Designing an antibody Fv against ChaB

The site on cyanobacterial ChaB poses a mixed chemical problem. Its helices set aliphatic and aromatic side chains among amides, hydroxyls and charges, and an acidic loop lies nearby. A binder must cover nonpolar surface while compensating polar groups for the water they lose.

Target sequence: MAYENIEQLPEDVKSKLPRGAQQIFLAAFNSAASDGLSEGNASQLAWNYVKTQYKQGSEGHWETIPEGGAGRTTTGTMPAS

Starting Fv: VH: EVQLVESGGGLIQPGGSLRLSCAASGLLGDDEWESWVRQAPGKGLEWVSVIYSNGLTLYADSVKGRFTISRDNSKNTLYLQMNSLRAEDTAVYYCARFERRGSSWGQGTLVTVSS VL: DIQMTQSPSSLSASVGDRVTITCQASQDSIRFFNWYQQKPGKAPKLLIYDIDKLQTGVPSRFSGSGSGTDFTFTISSLQPEDIATYYCQQLGPTRLTFGQGTRLEIK

Predicted complex (target, then binder):
């Protein structure tokens, strides 16, 4: 099942993610569902895509990953506070 | 930067099986994923399969049901189990690691499927 | 279900020429878009990531641009070492899709 817009996303997604991350989640979820993935796998993939651009900060809210740093890293490191 | 080294290619007859390995020099991060990409002689790049750090796997339609991607995190090694091989599977197989800002590639291993 | 149409399939140009290669995606859902260079017998090398960002160590004569479904790769002044095949790639949520490639030759 696909979502038409970010307002239709699950409440735990909407409450945790800023709008930019909700758009990423929406696009990834719908792409996975279109390819026949189950809702659970589509959600898992959507969260994987959110993590490429956002990290979980203090108190559980998600924020963008800074653009700086090396062009490649072996660890996929989150910025230190 | 991550070093990737493929091995396990060779000559095999149609219907046969082969397992490719890709040894990586660094651990797979939560925001990274690994893929197999192949290139038939004289042809372009074709994505084959991907595995994410959480274990989710996806396959191109041309290999679904015949190929299995897996990873042994303790050995930092990616695998591709190829079953029911066909002539059209003949290619150089690359392993690649992707992340937001870049990608790392091995030098490839040749698989030839021929009678 | 995203397809990448890359143009031209082959191109012959002189040293110093400006070279342009295009890719068109079938849908506007691409999250990451990259350009690769591949020389004979070698693995692909990433030149441009995320549409227009130059990879570390890549000469500034290489650039990328685009939005929506239309993407462009440019070499501002062709050099002899730029003989290669060039590929566009989209990294979507469920598929990694490559263009068919552009073989670049020097006259």
């Amino acid at each position: 099942m696909a979502y038409e817009n970010i307002e239709q996303l699950p409440e735990d997604v909407k409450s945790k993610l800023p709008r930019g991350a909700q758009q990423i989640f929406l696009a990834a979820f719908n792409s996975a569902a279109s390819d026949g993935l189950s809702e659970g796998n589509a959600s898992q993939l959507a969260w994987n895509y959110v993590k490429t651009q956002y990290k979980q900060g203090s108190e559980g809210h998600w924020e963008t990953i800074p653009e700086g740093g090396a062009g490649r890293t072996t660890t996929g490191t989150m910025p230190a506070s | 930067e991550v070093q990737l080294v493929e091995s396990g290619g060779g000559l095999i007859q149609p219907g046969g099986s082969l397992r490719l390995s890709c040894a990586a020099s660094g651990l797979l991060g939560d925001d990274e994923w690994e893929s197999w990409v192949r290139q038939a002689p004289g042809k372009g790049l074709e994505w084959v399969s991907v595995i994410y750090s959480n274990g989710l796997t996806l396959y191109a339609d041309s290999v679904k049901g015949r190929f299995t991607i897996s990873r042994d995190n303790s050995k930092n090694t990616l695998y591709l189990q190829m079953n029911s091989l066909r002539a059209e599977d003949t290619a150089v197989y690359y392993c690649a690691r992707f992340e937001r800002r870049g990608s790392s590639w091995g030098q490839g291993t040749l698989v030839t499927v021929s009678s | 279900d995203i397809q990448m149409t890359q143009s031209p399939s082959s191109l012959s140009a002189s040293v110093g020429d400006r070279v342009t290669i295009t890719c068109q995606a079938s849908q506007d859902s691409i999250r990451f878009f990259n350009w690769y260079q591949q020389k004979p017998g070698k693995a692909p090398k990433l030149l441009i990531y995320d549409i227009d960002k130059l990879q570390t160590g890549v000469p500034s004569r290489f650039s990328g641009s685009g939005s929506g479904t239309d993407f462009t790769f440019t070499i501002s002044s062709l050099q002899p070492e730029d003989i290669a095949t060039y590929y566009c790639q989209q990294l979507g949520p469920t598929r990694l899709t490559f263009g068919q490639g552009t073989r670049l030759e020097i006259k």

All structures and binding outcomes here come from computation, not laboratory measurement. Residues are numbered sequentially along each chain, without an antibody numbering scheme. Each variant is built on and compared with the reference, the best design so far.

1. Might heavy-chain Y52T and R100K be expected to change binding? Result: Yes, poorer binding is expected, and the reference stays. In the reference, heavy-chain Y52 rests against target L45, and heavy-chain R100 forms a salt bridge with target E67. Threonine offers less surface and lysine keeps the charge, but the variant cannot be placed reliably on the target, so the cause is unresolved.

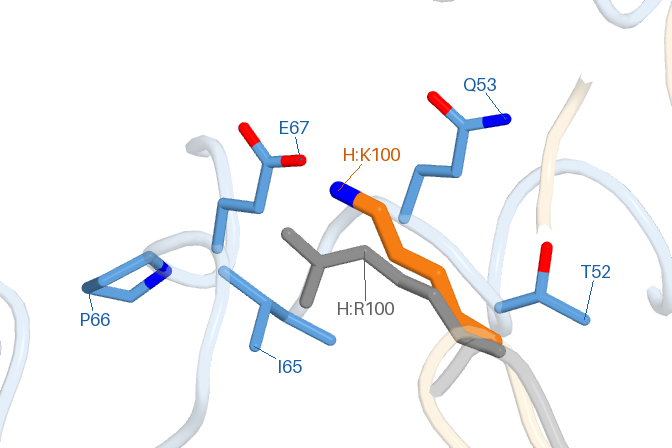
Heavy-chain R100K near target Q53 and E67, with the old side chain gray, the new one orange and target residues blue. Dashes in these pictures mark polar contacts in a single prediction; the text goes by what most predictions agree on, which may be fewer bonds.

2. What is the impact of heavy-chain E32D, E99S and R101F with light-chain T94L? Result: Negative, by prediction, so none is kept. Heavy-chain E32 and E99 have no consistent target partners. Heavy-chain R101 hydrogen-bonds to the target backbone at P66 and G68, and light-chain T94 to target D35. Phenylalanine and leucine side chains cannot make those bonds, which may matter, although the new binding geometry is uncertain.

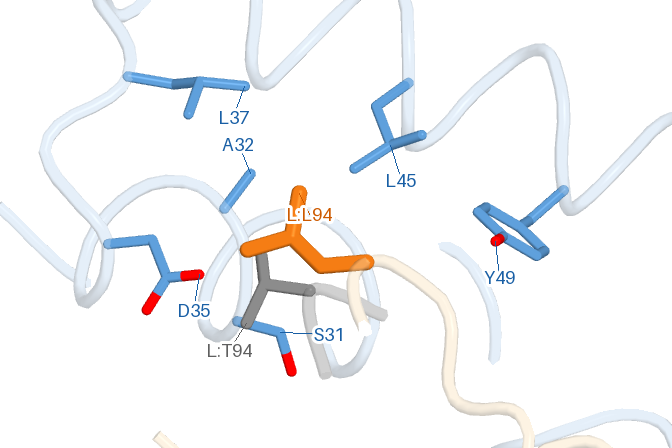
Light-chain T94L near target S31, A32 and D35.

3. Are heavy-chain Y52S, R100L and S104Y with light-chain L91D an improvement or a regression? Result: A predicted regression, and the reference stands. The heavy-chain side chains meeting target L45 and E67 are again replaced. Heavy-chain S104 has no lasting contact, and light-chain L91 only grazes target Y49. Without a dependable model of the new complex, no single substitution can be blamed.

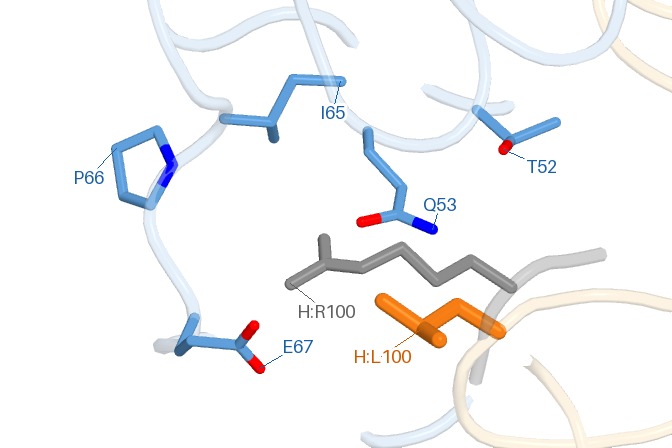
Heavy-chain R100L near target Q53 and E67, with the variant laid onto the earlier pose.

4. Do heavy-chain D31N and R100W make the binder stick better? Result: No, predicted binding stays roughly where it was, and neither is kept. Heavy-chain position 31 still just brushes target K51. As the binder shifts, heavy-chain W100 lies against target T52, and the salt bridge to target E67 disappears. That bridge may be dispensable, or the new packing may offset its loss.

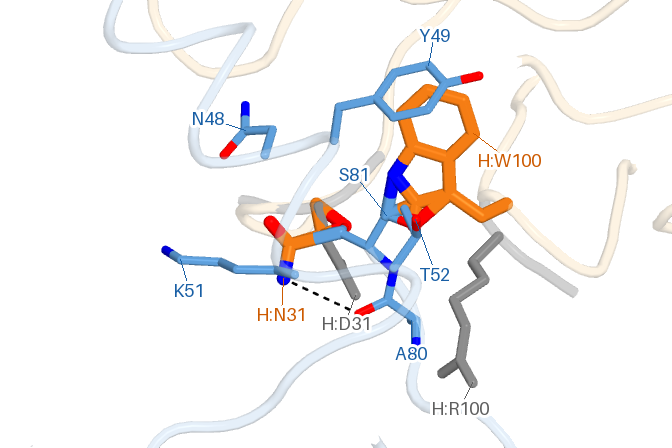
Heavy-chain R100W and D31N near target K51 and T52, with the old binder laid onto the new pose.

5. How does the variant with heavy-chain G29E, D31N and R101Y and light-chain F32P compare in affinity? Result: It is predicted to far outperform the reference, and replaces it. Where arginine bonded to the target loop's backbone, heavy-chain Y101 lies along target I65, P66 and E67, hydrogen-bonds to the I65 backbone, and bonds to target R72 through its own backbone. Light-chain P32 only skims target Y49 and Q53, whereas phenylalanine packed against target Y49 and T52. Heavy-chain E29 and N31 make little or no contact. The binder shifts, bringing heavy-chain Y52, L58 and R100 against target N48, L45 and Q53, respectively. Tyrosine's broad ring plausibly suits the loop, but its contribution is not isolated.

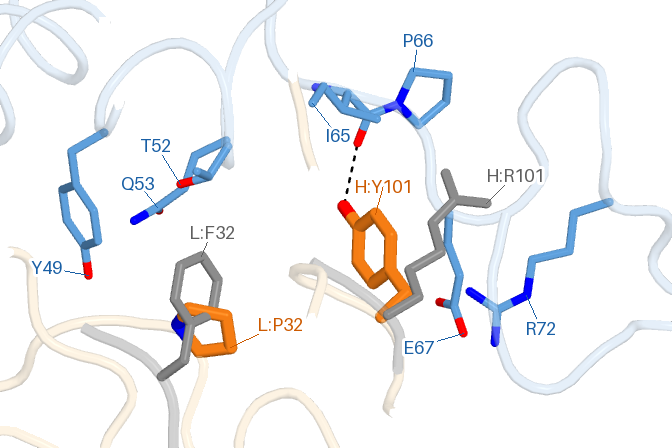
Heavy-chain R101Y and light-chain F32P near target Y49, Q53, I65, P66 and E67.

6. Are heavy-chain Y101L and light-chain T94K worth making? Result: Probably not; binding is predicted to fall sharply, and both are dropped. Of tyrosine's target partners, heavy-chain L101 keeps only E67. Light-chain K94 leaves target S31 and A32, and bonds to the backbone of target D35 without forming a salt bridge. Either disruption could explain the loss.

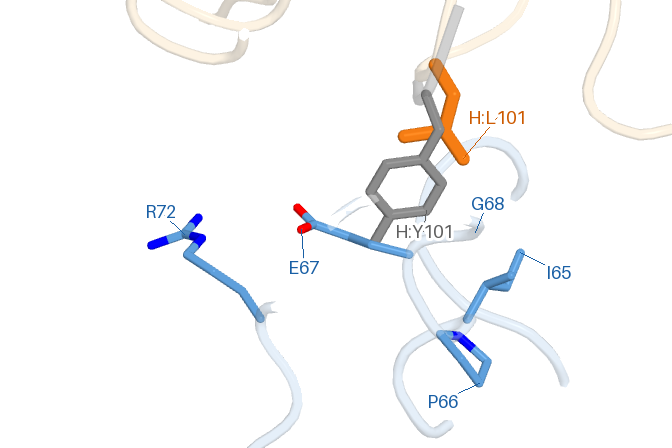
Heavy-chain Y101L near target I65, P66, E67 and R72.

7. Might heavy-chain N54I and L58R with light-chain P93I and R95Q alter binding? Result: Yes, much poorer binding is expected, so the reference stays. Heavy-chain N54 hydrogen-bonds to target N48, and heavy-chain L58 covers target L37 and L45. Light-chain P93 sits against target A28 and Y49, while light-chain R95 scarcely reaches target D35. Losing a hydrogen bond or placing charge beside leucines could be costly, but no trustworthy arrangement emerges to confirm this.

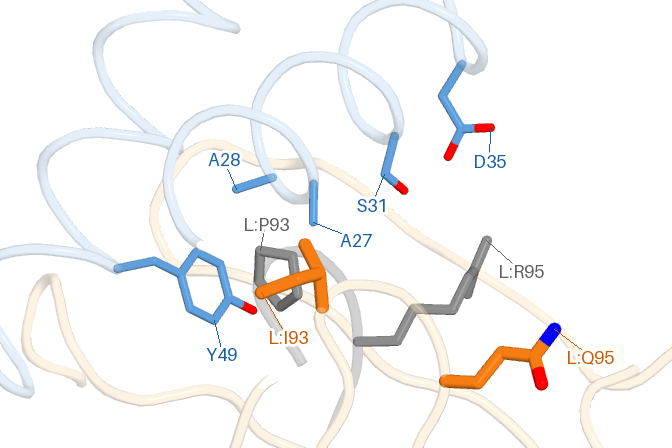
Light-chain P93I and R95Q near target A28, D35 and Y49.

8. How does light-chain T94I affect binding? Result: The predicted impact is strongly negative, and threonine stays. Threonine packs against target S31, A32 and D35 and hydrogen-bonds to D35. Isoleucine keeps S31 and A32 and reaches target L45, but has no hydroxyl for the carboxylate. Extra nonpolar contact apparently cannot replace that bond.

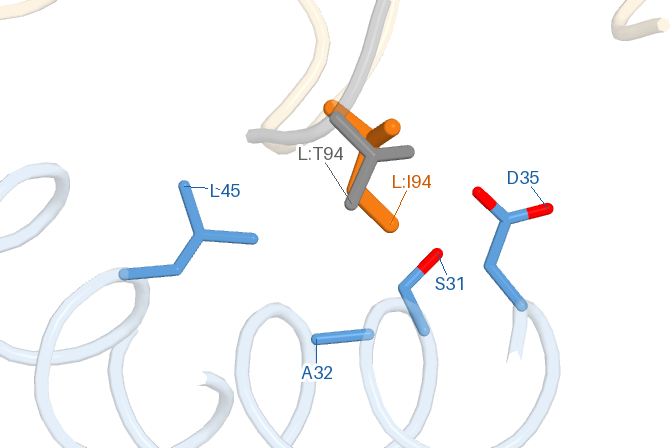
Light-chain T94I near target S31, A32, D35 and L45.

9. Are heavy-chain N54D and light-chain K53R an improvement or a regression? Result: A predicted improvement, and both enter the reference. Heavy-chain D54 keeps asparagine's hydrogen bond to target N48 and adds one to target Q44, as suits a carboxylate facing amide donors. Light-chain R53 forms a salt bridge with target E67, which lysine hardly reached. The binder also shifts, and either substitution could be responsible for the gain.

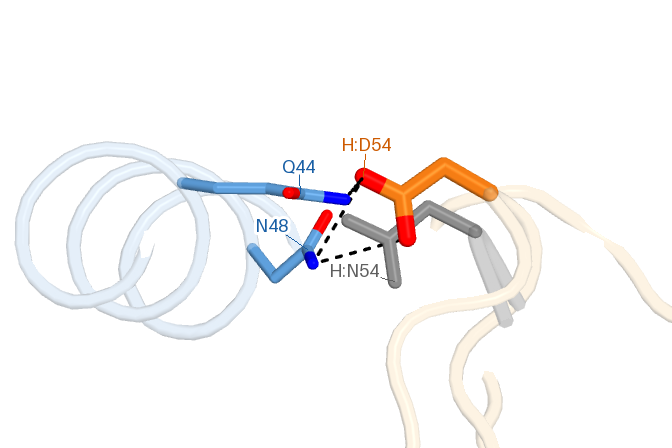
Heavy-chain N54D near target Q44 and N48.

10. Does light-chain P93H make the binder stick better? Result: No, modelled binding is much worse, and proline stays. Histidine gains a hydrogen bond to target S31 but gives up proline's packing against target A28 and Y49. The binder moves, separating heavy-chain L58 from target L45 and heavy-chain Y101 from target P66. Compact, rigid proline may help seat the whole interface.

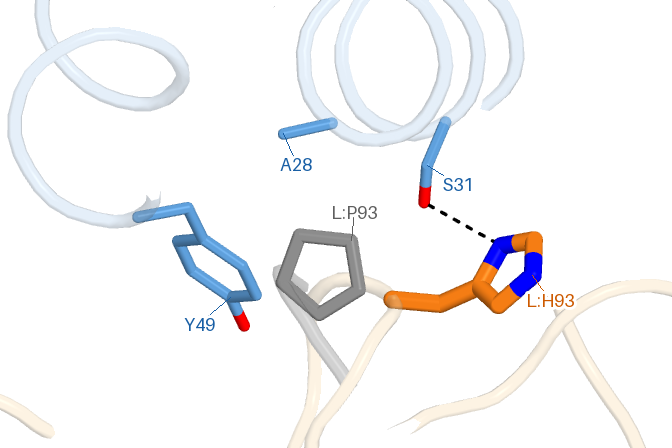
Light-chain P93H near target A28, S31 and Y49.

11. How does the variant with heavy-chain D54G and L56D compare with the reference? Result: Its predicted affinity falls far short, and it is discarded. Heavy-chain G54 hardly meets target N48. Heavy-chain D56 takes over the hydrogen bonds to target Q44 and N48, but loses leucine's contact with target L45. Relocating the carboxylate seems insufficient, perhaps because packing is lost or glycine loosens the loop.

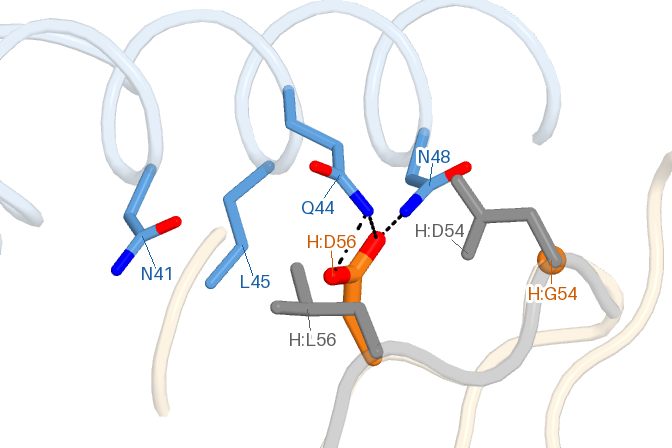
Heavy-chain L56D and D54G near target Q44, L45 and N48.

12. Are heavy-chain L58I and R100L with light-chain I30L and L91V worthwhile? Result: Probably not; binding is predicted to fall, and the reference holds. Heavy-chain I58 loses target L37, and heavy-chain L100 touches target Q53 without arginine's hydrogen bond. Light-chain L30 loses target I24 and Y49, while the backbone of light-chain V91 no longer bonds to target Y49. Even conservative changes of shape may disturb the fit, though their effects are not separated here.

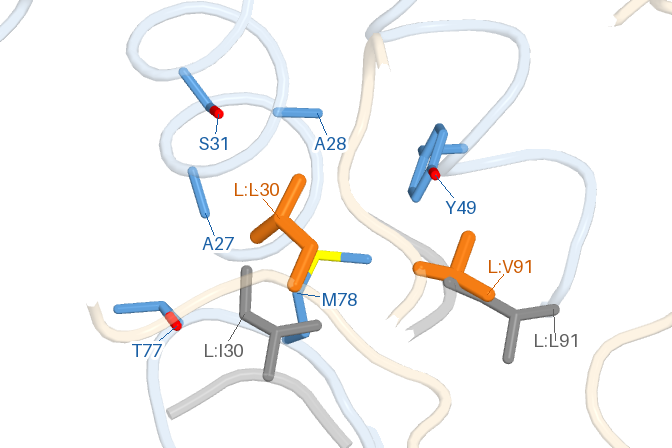
Light-chain I30L and L91V near target A27 and Y49, with the old binder laid onto the new pose.

13. Might light-chain T94I change binding in the current reference? Result: Yes, poorer binding is expected, and threonine is retained. This time isoleucine keeps all of threonine's packing partners and adds target L45, yet the hydrogen bond to target D35 is again missing. That supports a role for the hydroxyl, although heavy-chain L58 also slips off target L45.

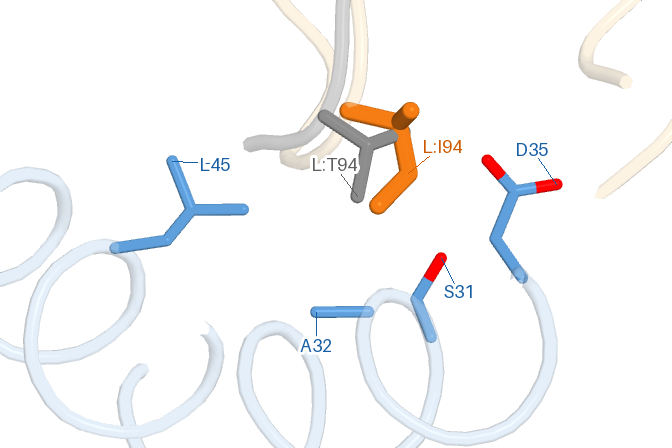
Light-chain T94I beside target S31, A32, D35 and L45.

14. What is the impact of heavy-chain W33R? Result: Positive, by prediction, and it joins the reference. Tryptophan lies against target T52, whereas arginine contacts both target T52 and Y49. No salt bridge appears, so the benefit may come from a long, flexible side chain fitting the helix surface better.

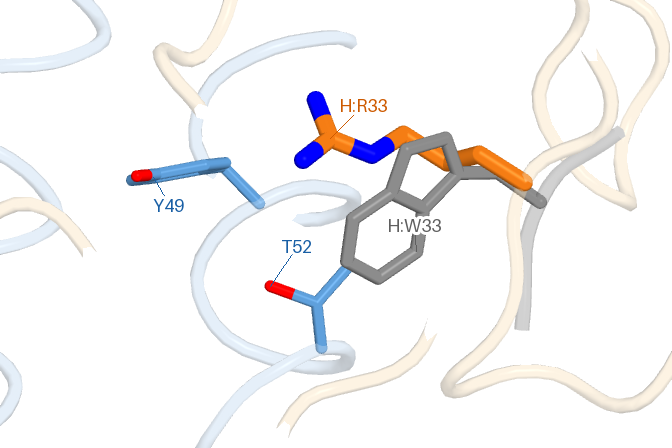
Heavy-chain W33R near target Y49 and T52.

15. Are light-chain R53K and Q55T an improvement or a regression? Result: Neither; predicted binding is on par, and the reference stays. Light-chain position 55 has no regular target contact before or after. Light-chain K53 gives up the salt bridge to target E67, suggesting that this bridge contributes little.

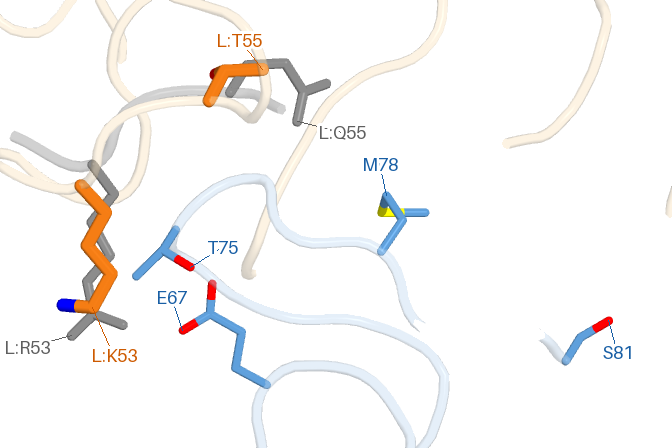
Light-chain R53K and Q55T near target E67 and T75.

The best design carries heavy-chain G29E, D31N, W33R, N54D and R101Y with light-chain F32P and K53R. It is predicted to bind far better than the start, and its interface is modelled with confidence.

Final Fv: VH: EVQLVESGGGLIQPGGSLRLSCAASGLLEDNERESWVRQAPGKGLEWVSVIYSDGLTLYADSVKGRFTISRDNSKNTLYLQMNSLRAEDTAVYYCARFERYGSSWGQGTLVTVSS VL: DIQMTQSPSSLSASVGDRVTITCQASQDSIRPFNWYQQKPGKAPKLLIYDIDRLQTGVPSRFSGSGSGTDFTFTISSLQPEDIATYYCQQLGPTRLTFGQGTRLEIK

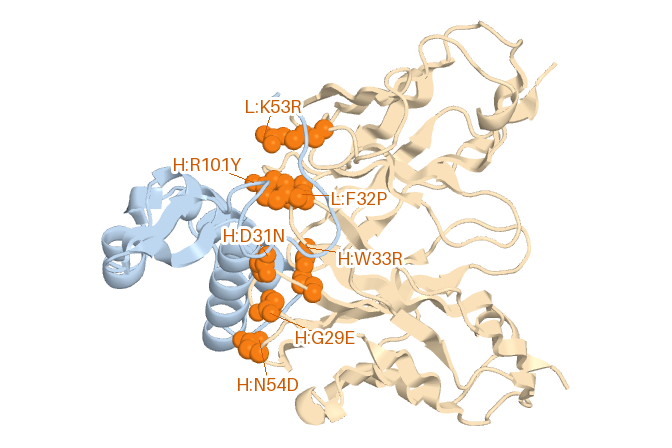
The whole final complex, with the target pale blue, the binder pale orange and side chains that differ from the start as orange spheres.

What does ChaB want from a binder? The clearest predictions come from single substitutions. They favor threonine at light-chain 94, offering a hydroxyl to target D35; compact proline at light-chain 93, against target A28 and Y49; and arginine over tryptophan at heavy-chain 33, along target Y49 and T52.

With less certainty, the combined variants favor tyrosine at heavy-chain 101 along the target loop from I65 to E67, and a hydrogen-bond acceptor such as aspartate at heavy-chain 54, facing target Q44 and N48. They also favor keeping heavy-chain Y52, L56 and L58 around target L45.

The predictions argue against replacing the hydroxyl at light-chain 94, enlarging light-chain 93, or putting charges in place of the leucines beside target L45. Salt bridges to target E67 appear less important than close packing supported by well-placed hydrogen bonds.